Researcher: What surface does this 63-residue minibinder cover? The target is a pyridoxamine 5'-phosphate oxidase N-terminal domain-containing protein from Candidatus Gottesmanbacteria.

Target: MNTKNKNIIKDILQATPLLSMASITKDGKSWICTAFYAYDDKLKLYFLTPPTTQHSKNLEKNASVAISVFDTHQNPDDKKRGLQIFGACHKAAGNEIEKGLRIYGKRFVDFGKKILSPEDIEKSKMHSRFYVVVPQKIKIFDELVFGEEIWVTVVI

Starting binder: LSEEIKKESKKFLKENGIDPDSESGKLALLIIVSRKNEKLDKAIDKLQDKGMTTDEIVEKYFK

Folding the sequences together gives this model.
Amino acid sequence: MNTKNKNIIKDILQATPLLSMASITKDGKSWICTAFYAYDDKLKLYFLTPPTTQHSKNLEKNASVAISVFDTHQNPDDKKRGLQIFGACHKAAGNEIEKGLRIYGKRFVDFGKKILSPEDIEKSKMHSRFYVVVPQKIKIFDELVFGEEIWVTVVI
Amino acid sequence: LSEEIKKESKKFLKENGIDPDSESGKLALLIIVSRKNEKLDKAIDKLQDKGMTTDEIVEKYFK
């Protein structure tokens, strides 16, 4: 992936801290959820959700996900921007938990004030756990950069 | 990492009742540094990807 496209993706991720994630139920139907997320330099997305939710159960059977990230305050006449991200999502394990804590705490000041360790999460009454999205394909919509109604696809 | 940033980060933790040498305190030092310095944030990210622990990274940058 070239540096220009990576910077455009990061700008969109930085501007919009909520994702919408589609997952697949055990009977093959679509499901959707939203979460606040942080991202790393490899464009992996880290978010917190309880393992007991329907979308977490979906991921246990099928890791395939699609994600939308966009600013909901865009107007039809504005130069629009957004991302469609396709990949796999799994529950964080090992050092992914420490990394999740660092980058999520960096992004969200109120979370960072809790000053949690991996052990605090595992042994605490906190019901949420980190999940990691590993992107495989990203479609970039950025009309200021690419022109009107043009999508640029990046394979990871 | 400047001595001023090291002192300020540890002082901030102590003022909030957090031991900088604890597991939680060491991770908090990395969060603080990651917010203040983009180059160091990227360097820490790469070290974590290589499997370096929070303890090892704190030892590298804070002494």

Modeller: Mainly a charged helical stretch, target Asn95 to Val109, and a neighbouring patch at target Asp40 to Lys42. Binder helices 2 and 3 make most of the contacts. All structures and outcomes here are computed, not measured.

Researcher: Binder Glu23, in helix 2, has no lasting contact. Asp49, in helix 3, pairs with target Lys42 and Lys99, near Asp40. Would p.Glu23Leu/p.Asp49Arg change binding?

Modeller: Yes, it is predicted to be much weaker, with no reliable pose. Arginine may repel the lysines that aspartate attracts.

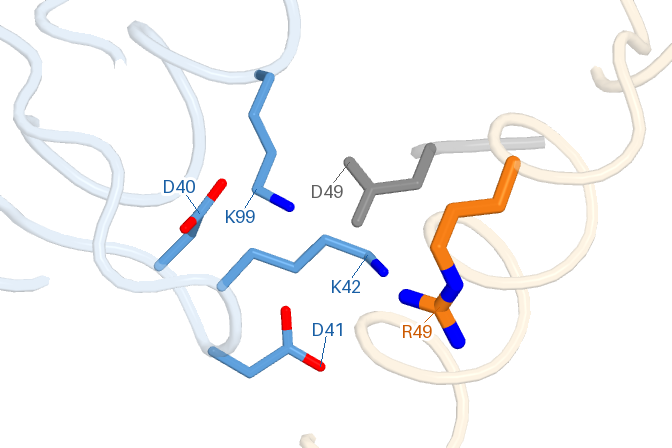
Close-up of p.Asp49Arg with target Asp40, Lys42 and Lys99: old side chain gray, new one orange, target residues blue. The close-ups each come from a single predicted structure, whose polar contacts are dashed; the text counts only contacts that most of the models share.

Researcher: Assume p.Glu23Ser/p.Ser24Arg/p.Asp45Glu instead. Binder Glu23 is free, Ser24 grazes target Ile115 to Ser117, and Asp45, in helix 3, pairs with target Lys99 and Arg102. Does predicted binding drop?

Modeller: No, it rises greatly, making this the current lead. Arg24 rests on target Ile115 and Ser117 and pairs with Asp120. Glu45 keeps the Arg102 salt bridge and hydrogen-bonds to target Asp41's backbone, while Ser23 makes only glancing contact. The longer reach at 24 and 45 may both help.

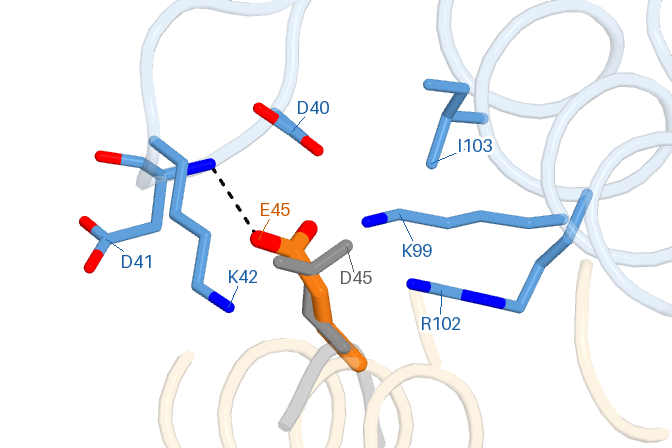
Close-up of p.Asp45Glu with target Asp41, Lys99 and Arg102.

Researcher: Binder Asp41, in helix 3, pairs with target Arg102 and Lys106, and loop residue Gly51 hydrogen-bonds through its backbone to target Asn95. Is p.Asp41Phe/p.Gly51Leu an improvement?

Modeller: No, a large predicted step backward, with no dependable placement. A ring may crowd those basic residues, and leucine may strain the loop.

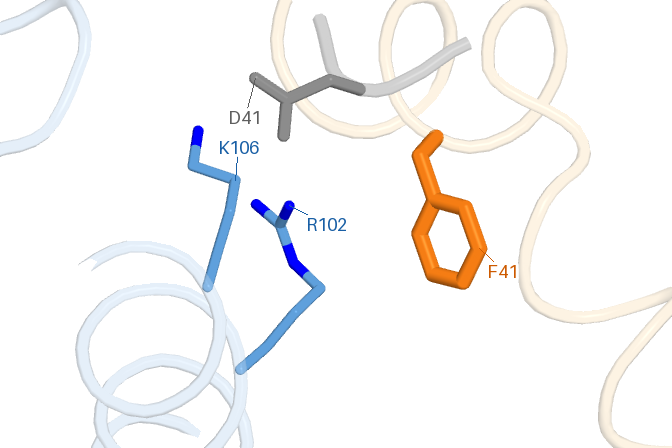
Close-up of p.Asp41Phe with target Arg102 and Lys106.

Researcher: Binder Gln48, in helix 3, lies against target Lys99 and hydrogen-bonds to Arg102. Binder Asp49 pairs with that lysine. Would p.Gln48Glu/p.Asp49Tyr make a difference?

Modeller: Yes, modelled binding is far weaker. Glu48 pairs with target Arg102, but binder Glu45 stops doing so, and Tyr49 lies on target Asp40 and Lys42 with no salt bridge. The glutamates may compete for one partner.

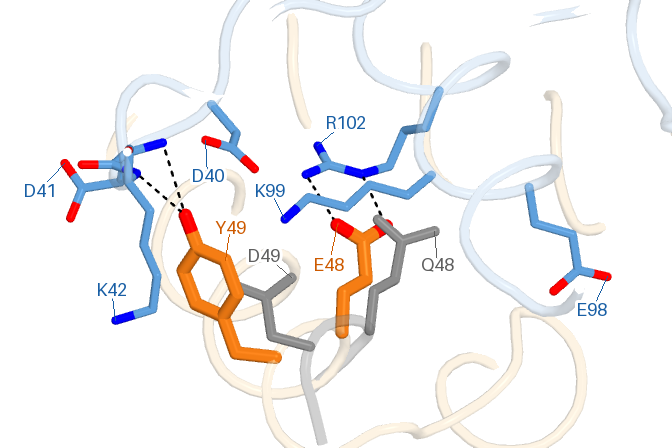
Close-up of p.Gln48Glu/p.Asp49Tyr with target Lys42, Lys99 and Arg102.

Researcher: Binder Ser23 skims target Ser117, Arg35 in helix 2 hydrogen-bonds to the backbone of target Gly105 and Lys106, and Glu45 pairs with target Arg102. With p.Ser23Gly/p.Arg35Tyr/p.Glu45Pro, does binding fall?

Modeller: Yes, steeply in the prediction, and the pose is uncertain. Proline probably disturbs helix 3, and tyrosine cannot copy arginine's hydrogen bonding.

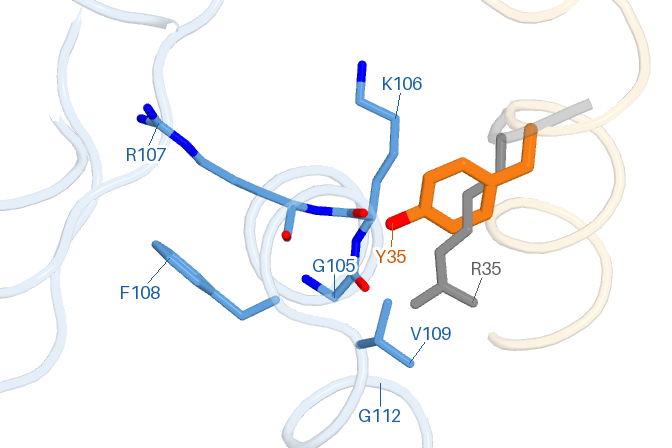
Close-up of p.Arg35Tyr with target Gly105, Lys106 and Val109.

Researcher: Binder Ile31, in helix 2, covers target Arg102 and Gly105, and Asp49 pairs with target Lys99. Does p.Ile31Ala/p.Asp49Trp beat the current lead?

Modeller: No, it is predicted to be far worse, without a trustworthy pose. Alanine may leave a gap over the glycine, and tryptophan forfeits the charge pair.

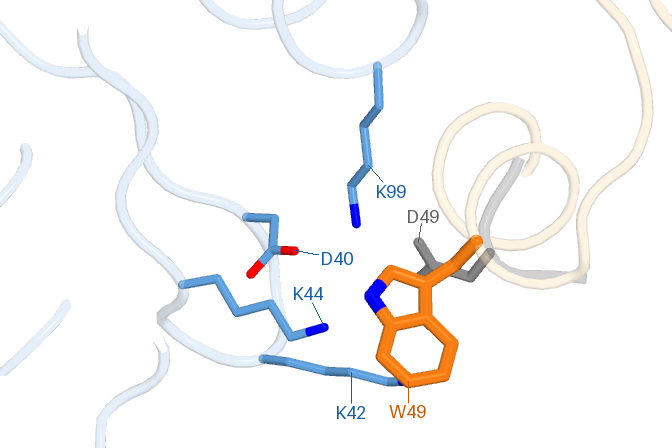
Close-up of p.Asp49Trp with target Lys42 and Lys99.

Researcher: Binder Arg24 pairs with target Asp120, and Glu45 bonds to target Asp41's backbone and to Arg102. Would p.Arg24Pro/p.Glu45Asp bind differently?

Modeller: Yes, more weakly by prediction. Pro24 still meets target Ile115 and Ser117 but loses the salt bridge. Asp45 pairs with target Lys99 and Arg102 but misses the backbone. Either loss could matter.

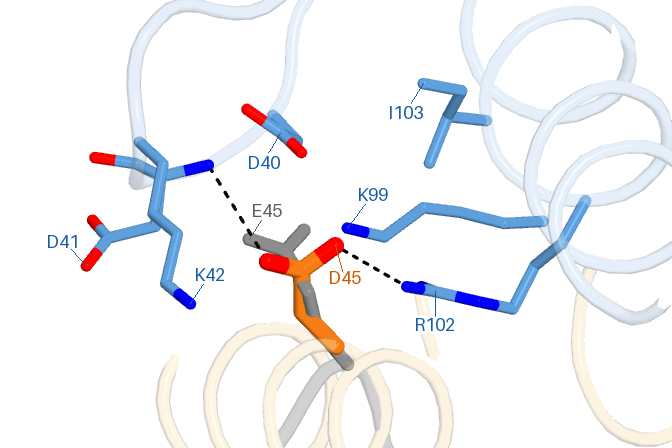
Close-up of p.Glu45Asp with target Asp41, Lys99 and Arg102.

Researcher: Assume p.Arg24Tyr/p.Glu45Pro/p.Gln48Asp, removing the binder's link from 24 to target Asp120 and those from 45 and 48 to Arg102. Is a drop expected?

Modeller: Yes, a large one, and the binder sits differently. Tyr24 lies against target Leu101, Tyr104 and Gly105, while Pro45 and Asp48 move to target His127 and Met126. Helix 3 seems to have lost its footing.

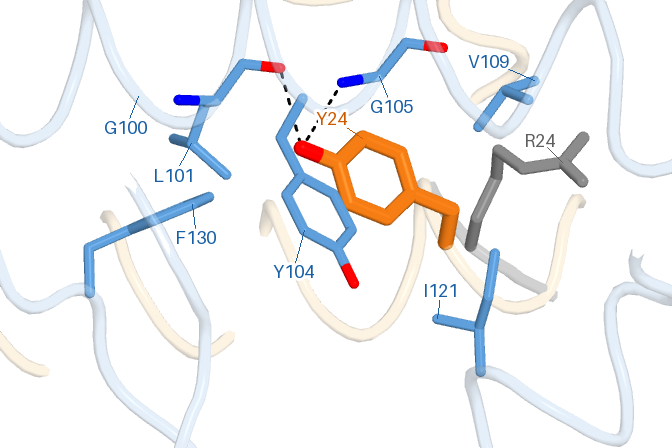
Close-up of p.Arg24Tyr with target Leu101, Tyr104 and Gly105.

Researcher: In helix 2, Arg24 pairs with target Asp120, Ala28 brushes target Ile115, and Ile31 covers target Gly105. Is p.Arg24Gln/p.Ala28Asp/p.Ile31Glu a gain?

Modeller: No, a heavy predicted loss, with no settled pose. Burying acids where nonpolar residues sat is probably costly, and glutamine cannot form a salt bridge.

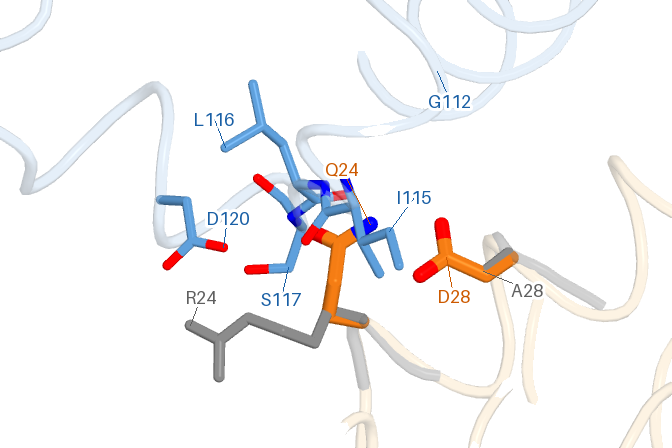
Close-up of p.Arg24Gln/p.Ala28Asp with target Ile115 and Asp120.

Researcher: Binder Ser34, in helix 2, hydrogen-bonds to target Arg102 and touches Lys106, while Arg24 holds target Asp120. Would p.Arg24Asn/p.Ser34Trp alter binding?

Modeller: Yes, it is computed to be much weaker, and the placement is unreliable. Asparagine is short and neutral, and tryptophan may not fit the serine's space.

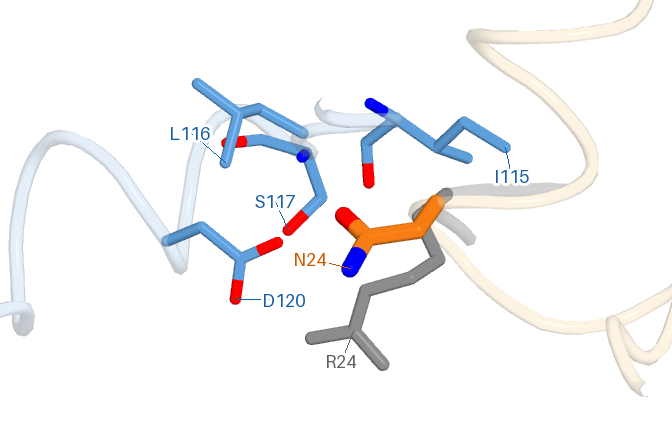
Close-up of p.Arg24Asn with target Ser117 and Asp120.

Researcher: Binder Asp41 pairs with target Arg102 and Lys106, and loop residue Met52 grazes target Asn95. Does p.Asp41Glu/p.Met52Trp lower binding?

Modeller: Yes, sharply in the model, leaving no credible pose. The charge is preserved, so added bulk at either site may be responsible.

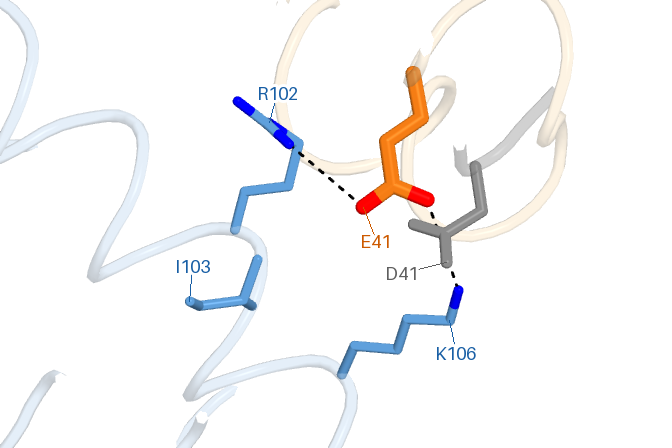
Close-up of p.Asp41Glu with target Arg102 and Lys106.

Researcher: Is p.Arg24Lys/p.Ala28Glu/p.Glu45Asp an improvement? Those binder positions now meet target Asp120, Ile115, and Asp41 with Arg102, respectively.

Modeller: No, a major predicted setback, and the pose shifts. Lys24 hardly reaches target Asp120, Glu28 brings a like charge close to it, and Asp45 again misses the target backbone. Keeping the charge at 24 and 45 evidently does not preserve every contact.

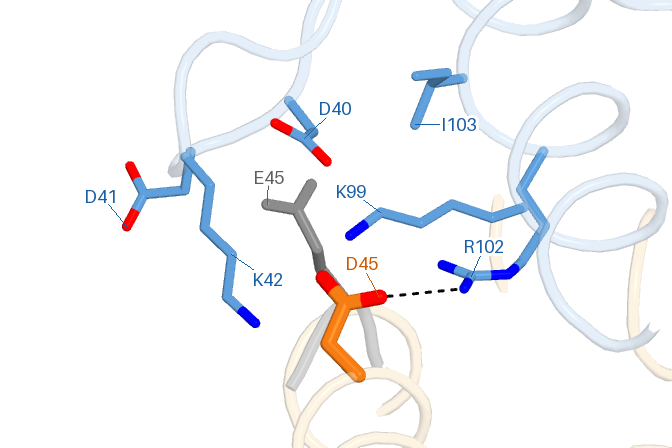
Close-up of p.Glu45Asp with target Asp41, Lys99 and Arg102.

Researcher: Binder Leu27, in helix 2, rests on target Leu101, Ala28 brushes target Ile115, and Asp49 pairs with target Lys99. Would p.Leu27Ala/p.Ala28Phe/p.Asp49Glu change things?

Modeller: Yes, predicted binding is far weaker. Phe28 meets target Gly112 and Ile115, and Glu49 pairs with target Lys42 and Lys99. But Ala27 scarcely reaches target Leu101, and Arg24 loses its salt bridge, which may outweigh the gains.

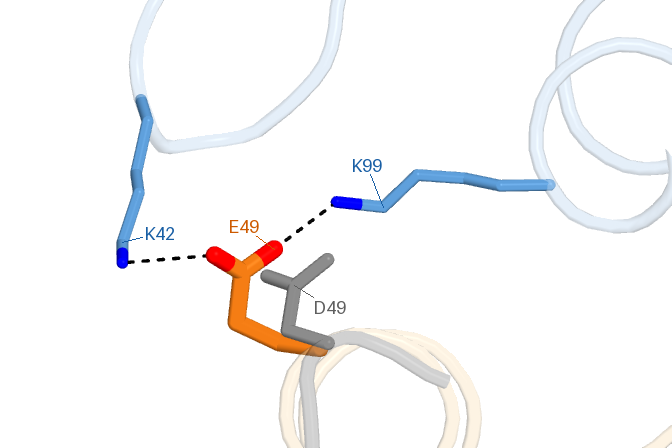
Close-up of p.Asp49Glu with target Lys42 and Lys99.

Researcher: Assume p.Asp41Ser/p.Gln48Met. Binder Asp41 pairs with target Arg102 and Lys106, and Gln48 touches target Lys99 and hydrogen-bonds to Arg102. Does binding drop?

Modeller: No, it is predicted to rise, and this becomes the current lead. Ser41 hydrogen-bonds to both its old partners. Met48 lies along target Glu98 and Lys99, its backbone bonding to Asn95. Binder Glu38 and Asp49 gain salt bridges to target Lys106 and Lys42. Perhaps Glu38 covers for the lost acid while methionine suits the carbon stems of charged residues.

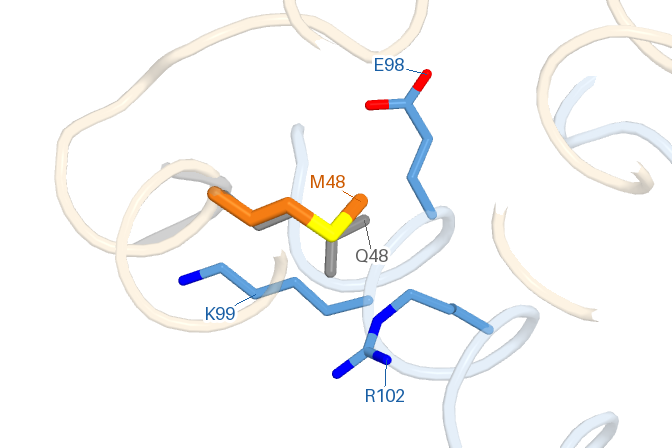
Close-up of p.Gln48Met with target Glu98, Lys99 and Arg102.

Researcher: Binder Leu13, in helix 1, grazes target Ile115, Arg24 pairs with target Asp120, and Arg35 bonds to target Gly105's backbone. Is p.Leu13Phe/p.Arg24Val/p.Arg35Lys better?

Modeller: No, much worse by prediction, with a shifted pose. Phe13 has no lasting contact, Val24 only skims target Leu116, and Lys35 only skims target Lys106 and Val109. Helix 2 appears to lose anchors at both ends.

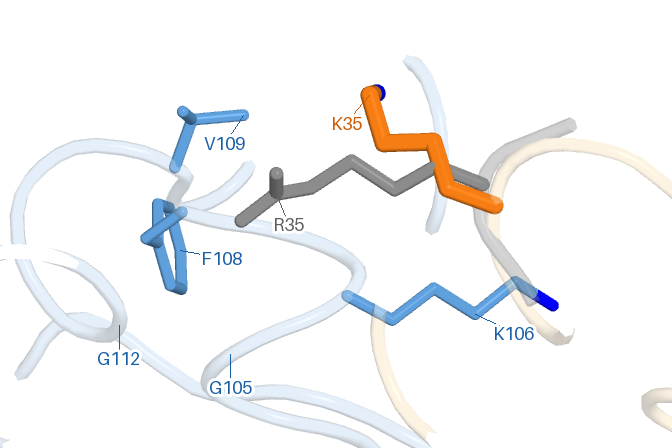
Close-up of p.Arg35Lys with target Gly105, Lys106 and Val109.

Researcher: Would p.Leu13Ile/p.Arg35Leu bind differently? Binder Leu13 grazes target Ile115, and Arg35 lies on target Lys106 and Val109 while bonding to Gly105.

Modeller: Yes, far more weakly in the model. Ile13 makes no steady contact, and Leu35 keeps only target Lys106. The lost backbone bond is a likely cause, since leucine's side chain cannot donate one.

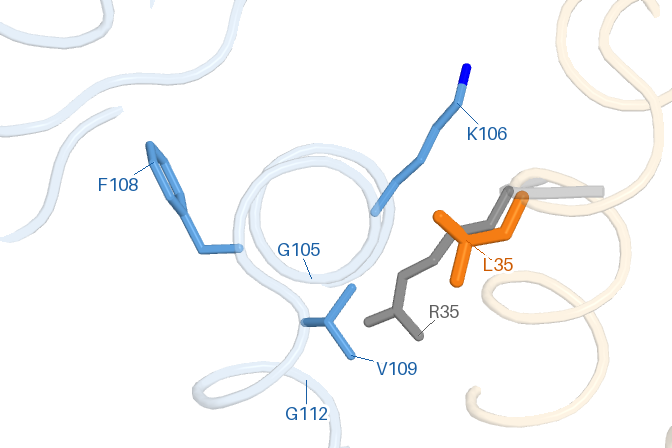
Close-up of p.Arg35Leu with target Gly105, Lys106 and Val109.

Researcher: Binder Phe12 and Lys14, in helix 1, have no stable contacts, and Leu27 rests on target Leu101. With p.Phe12Tyr/p.Lys14Arg/p.Leu27Met, is binding expected to fall?

Modeller: No, to rise, so this is now the current lead. Met27 spans target Glu98, Leu101, Arg102 and Leu116, and Arg24 gains a bond to target Lys114's backbone. Tyr12 just brushes target Lys113 and Arg14 stays free. Flexible methionine filling that space is the likeliest reason, though it is not isolated.

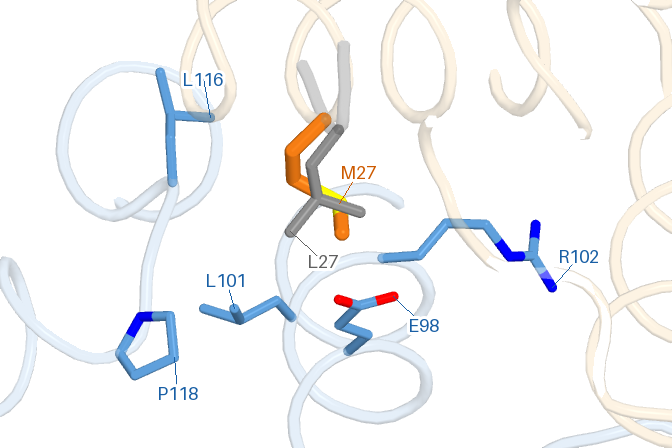
Close-up of p.Leu27Met with target Glu98, Leu101, Arg102 and Leu116.

Researcher: Binder Met27 now fills that space, and Arg35 bonds to the backbone of target Gly105 and Lys106. Does p.Met27Lys/p.Arg35His improve on it?

Modeller: No, it is a large predicted step back, with no convincing pose. Lysine would put a charge among leucines and beside target Arg102, and histidine probably lacks the reach.

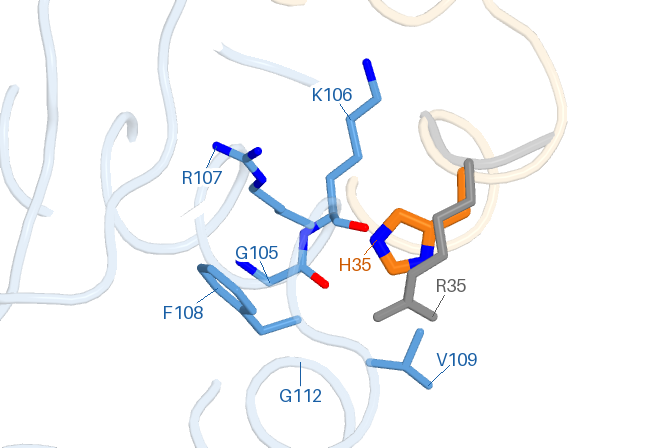
Close-up of p.Arg35His with target Gly105, Lys106 and Val109.

Researcher: Binder Arg24 holds target Lys114's backbone and Asp120, and Ile44, in helix 3, lies on target Arg102. Would p.Arg24Val/p.Ile44Gln change binding?

Modeller: Yes, it is predicted to be much weaker. Val24 touches only target Ile115. Gln44 hydrogen-bonds to target Arg102, but binder Ser34 no longer does. That exchange seems unable to offset the lost arginine contacts.

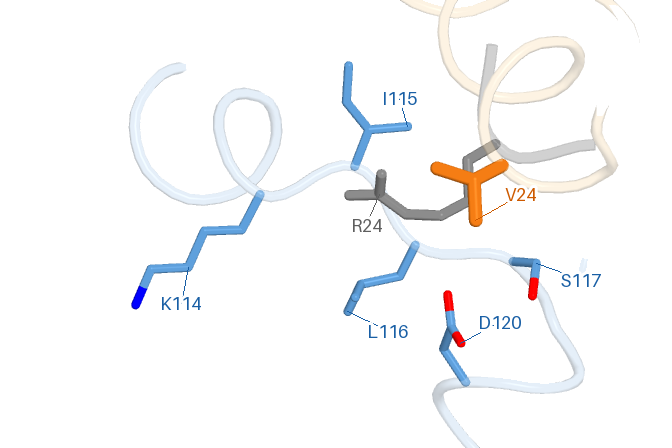
Close-up of p.Arg24Val with target Lys114, Ile115 and Asp120.

Researcher: Which design is best overall, and what does this target want?

Modeller: The one carrying p.Phe12Tyr/p.Lys14Arg/p.Glu23Ser/p.Ser24Arg/p.Leu27Met/p.Asp41Ser/p.Asp45Glu/p.Gln48Met. It is predicted to bind far better than the start, with a confidently modelled interface.

Final binder: LSEEIKKESKKYLRENGIDPDSSRGKMALLIIVSRKNEKLSKAIEKLMDKGMTTDEIVEKYFK

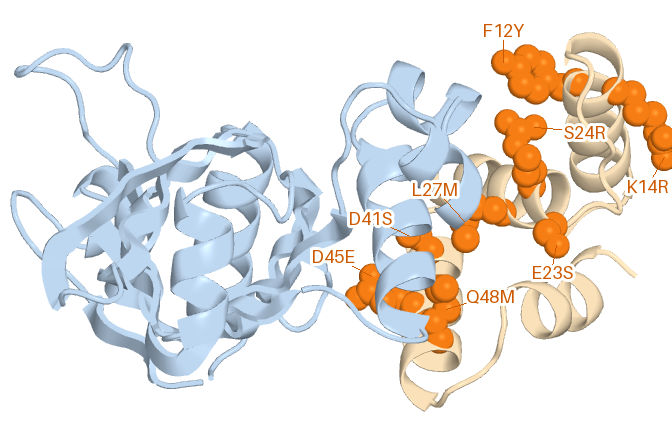
The final complex, target pale blue and binder pale orange, with side chains that differ from the start as orange spheres.

Modeller: Mutations came in groups, so each position's role is an inference. The predictions favor arginines at both ends of helix 2: binder 24 for target Asp120, and 35 for the backbone of target Gly105 and Lys106. Between them, they favor nonpolar Met27 against target Leu101 and Leu116, and Ile31 over Gly105.

Target Arg102 is the hub, surrounded by nonpolar binder Leu30, Ile31 and Ile44, small hydrogen-bonding Ser34 and Ser41, and acidic Glu45. Binder Met48 suits target Glu98 and Lys99, while the acids at binder 38 and 49 answer target Lys106, Lys42 and Lys99.

The predictions argue against replacing either arginine, even with lysine, and against charge at binder 27, 28 or 31, bulk at 34 or 41, proline at 45, acids at 48, and basic or aromatic residues at 49.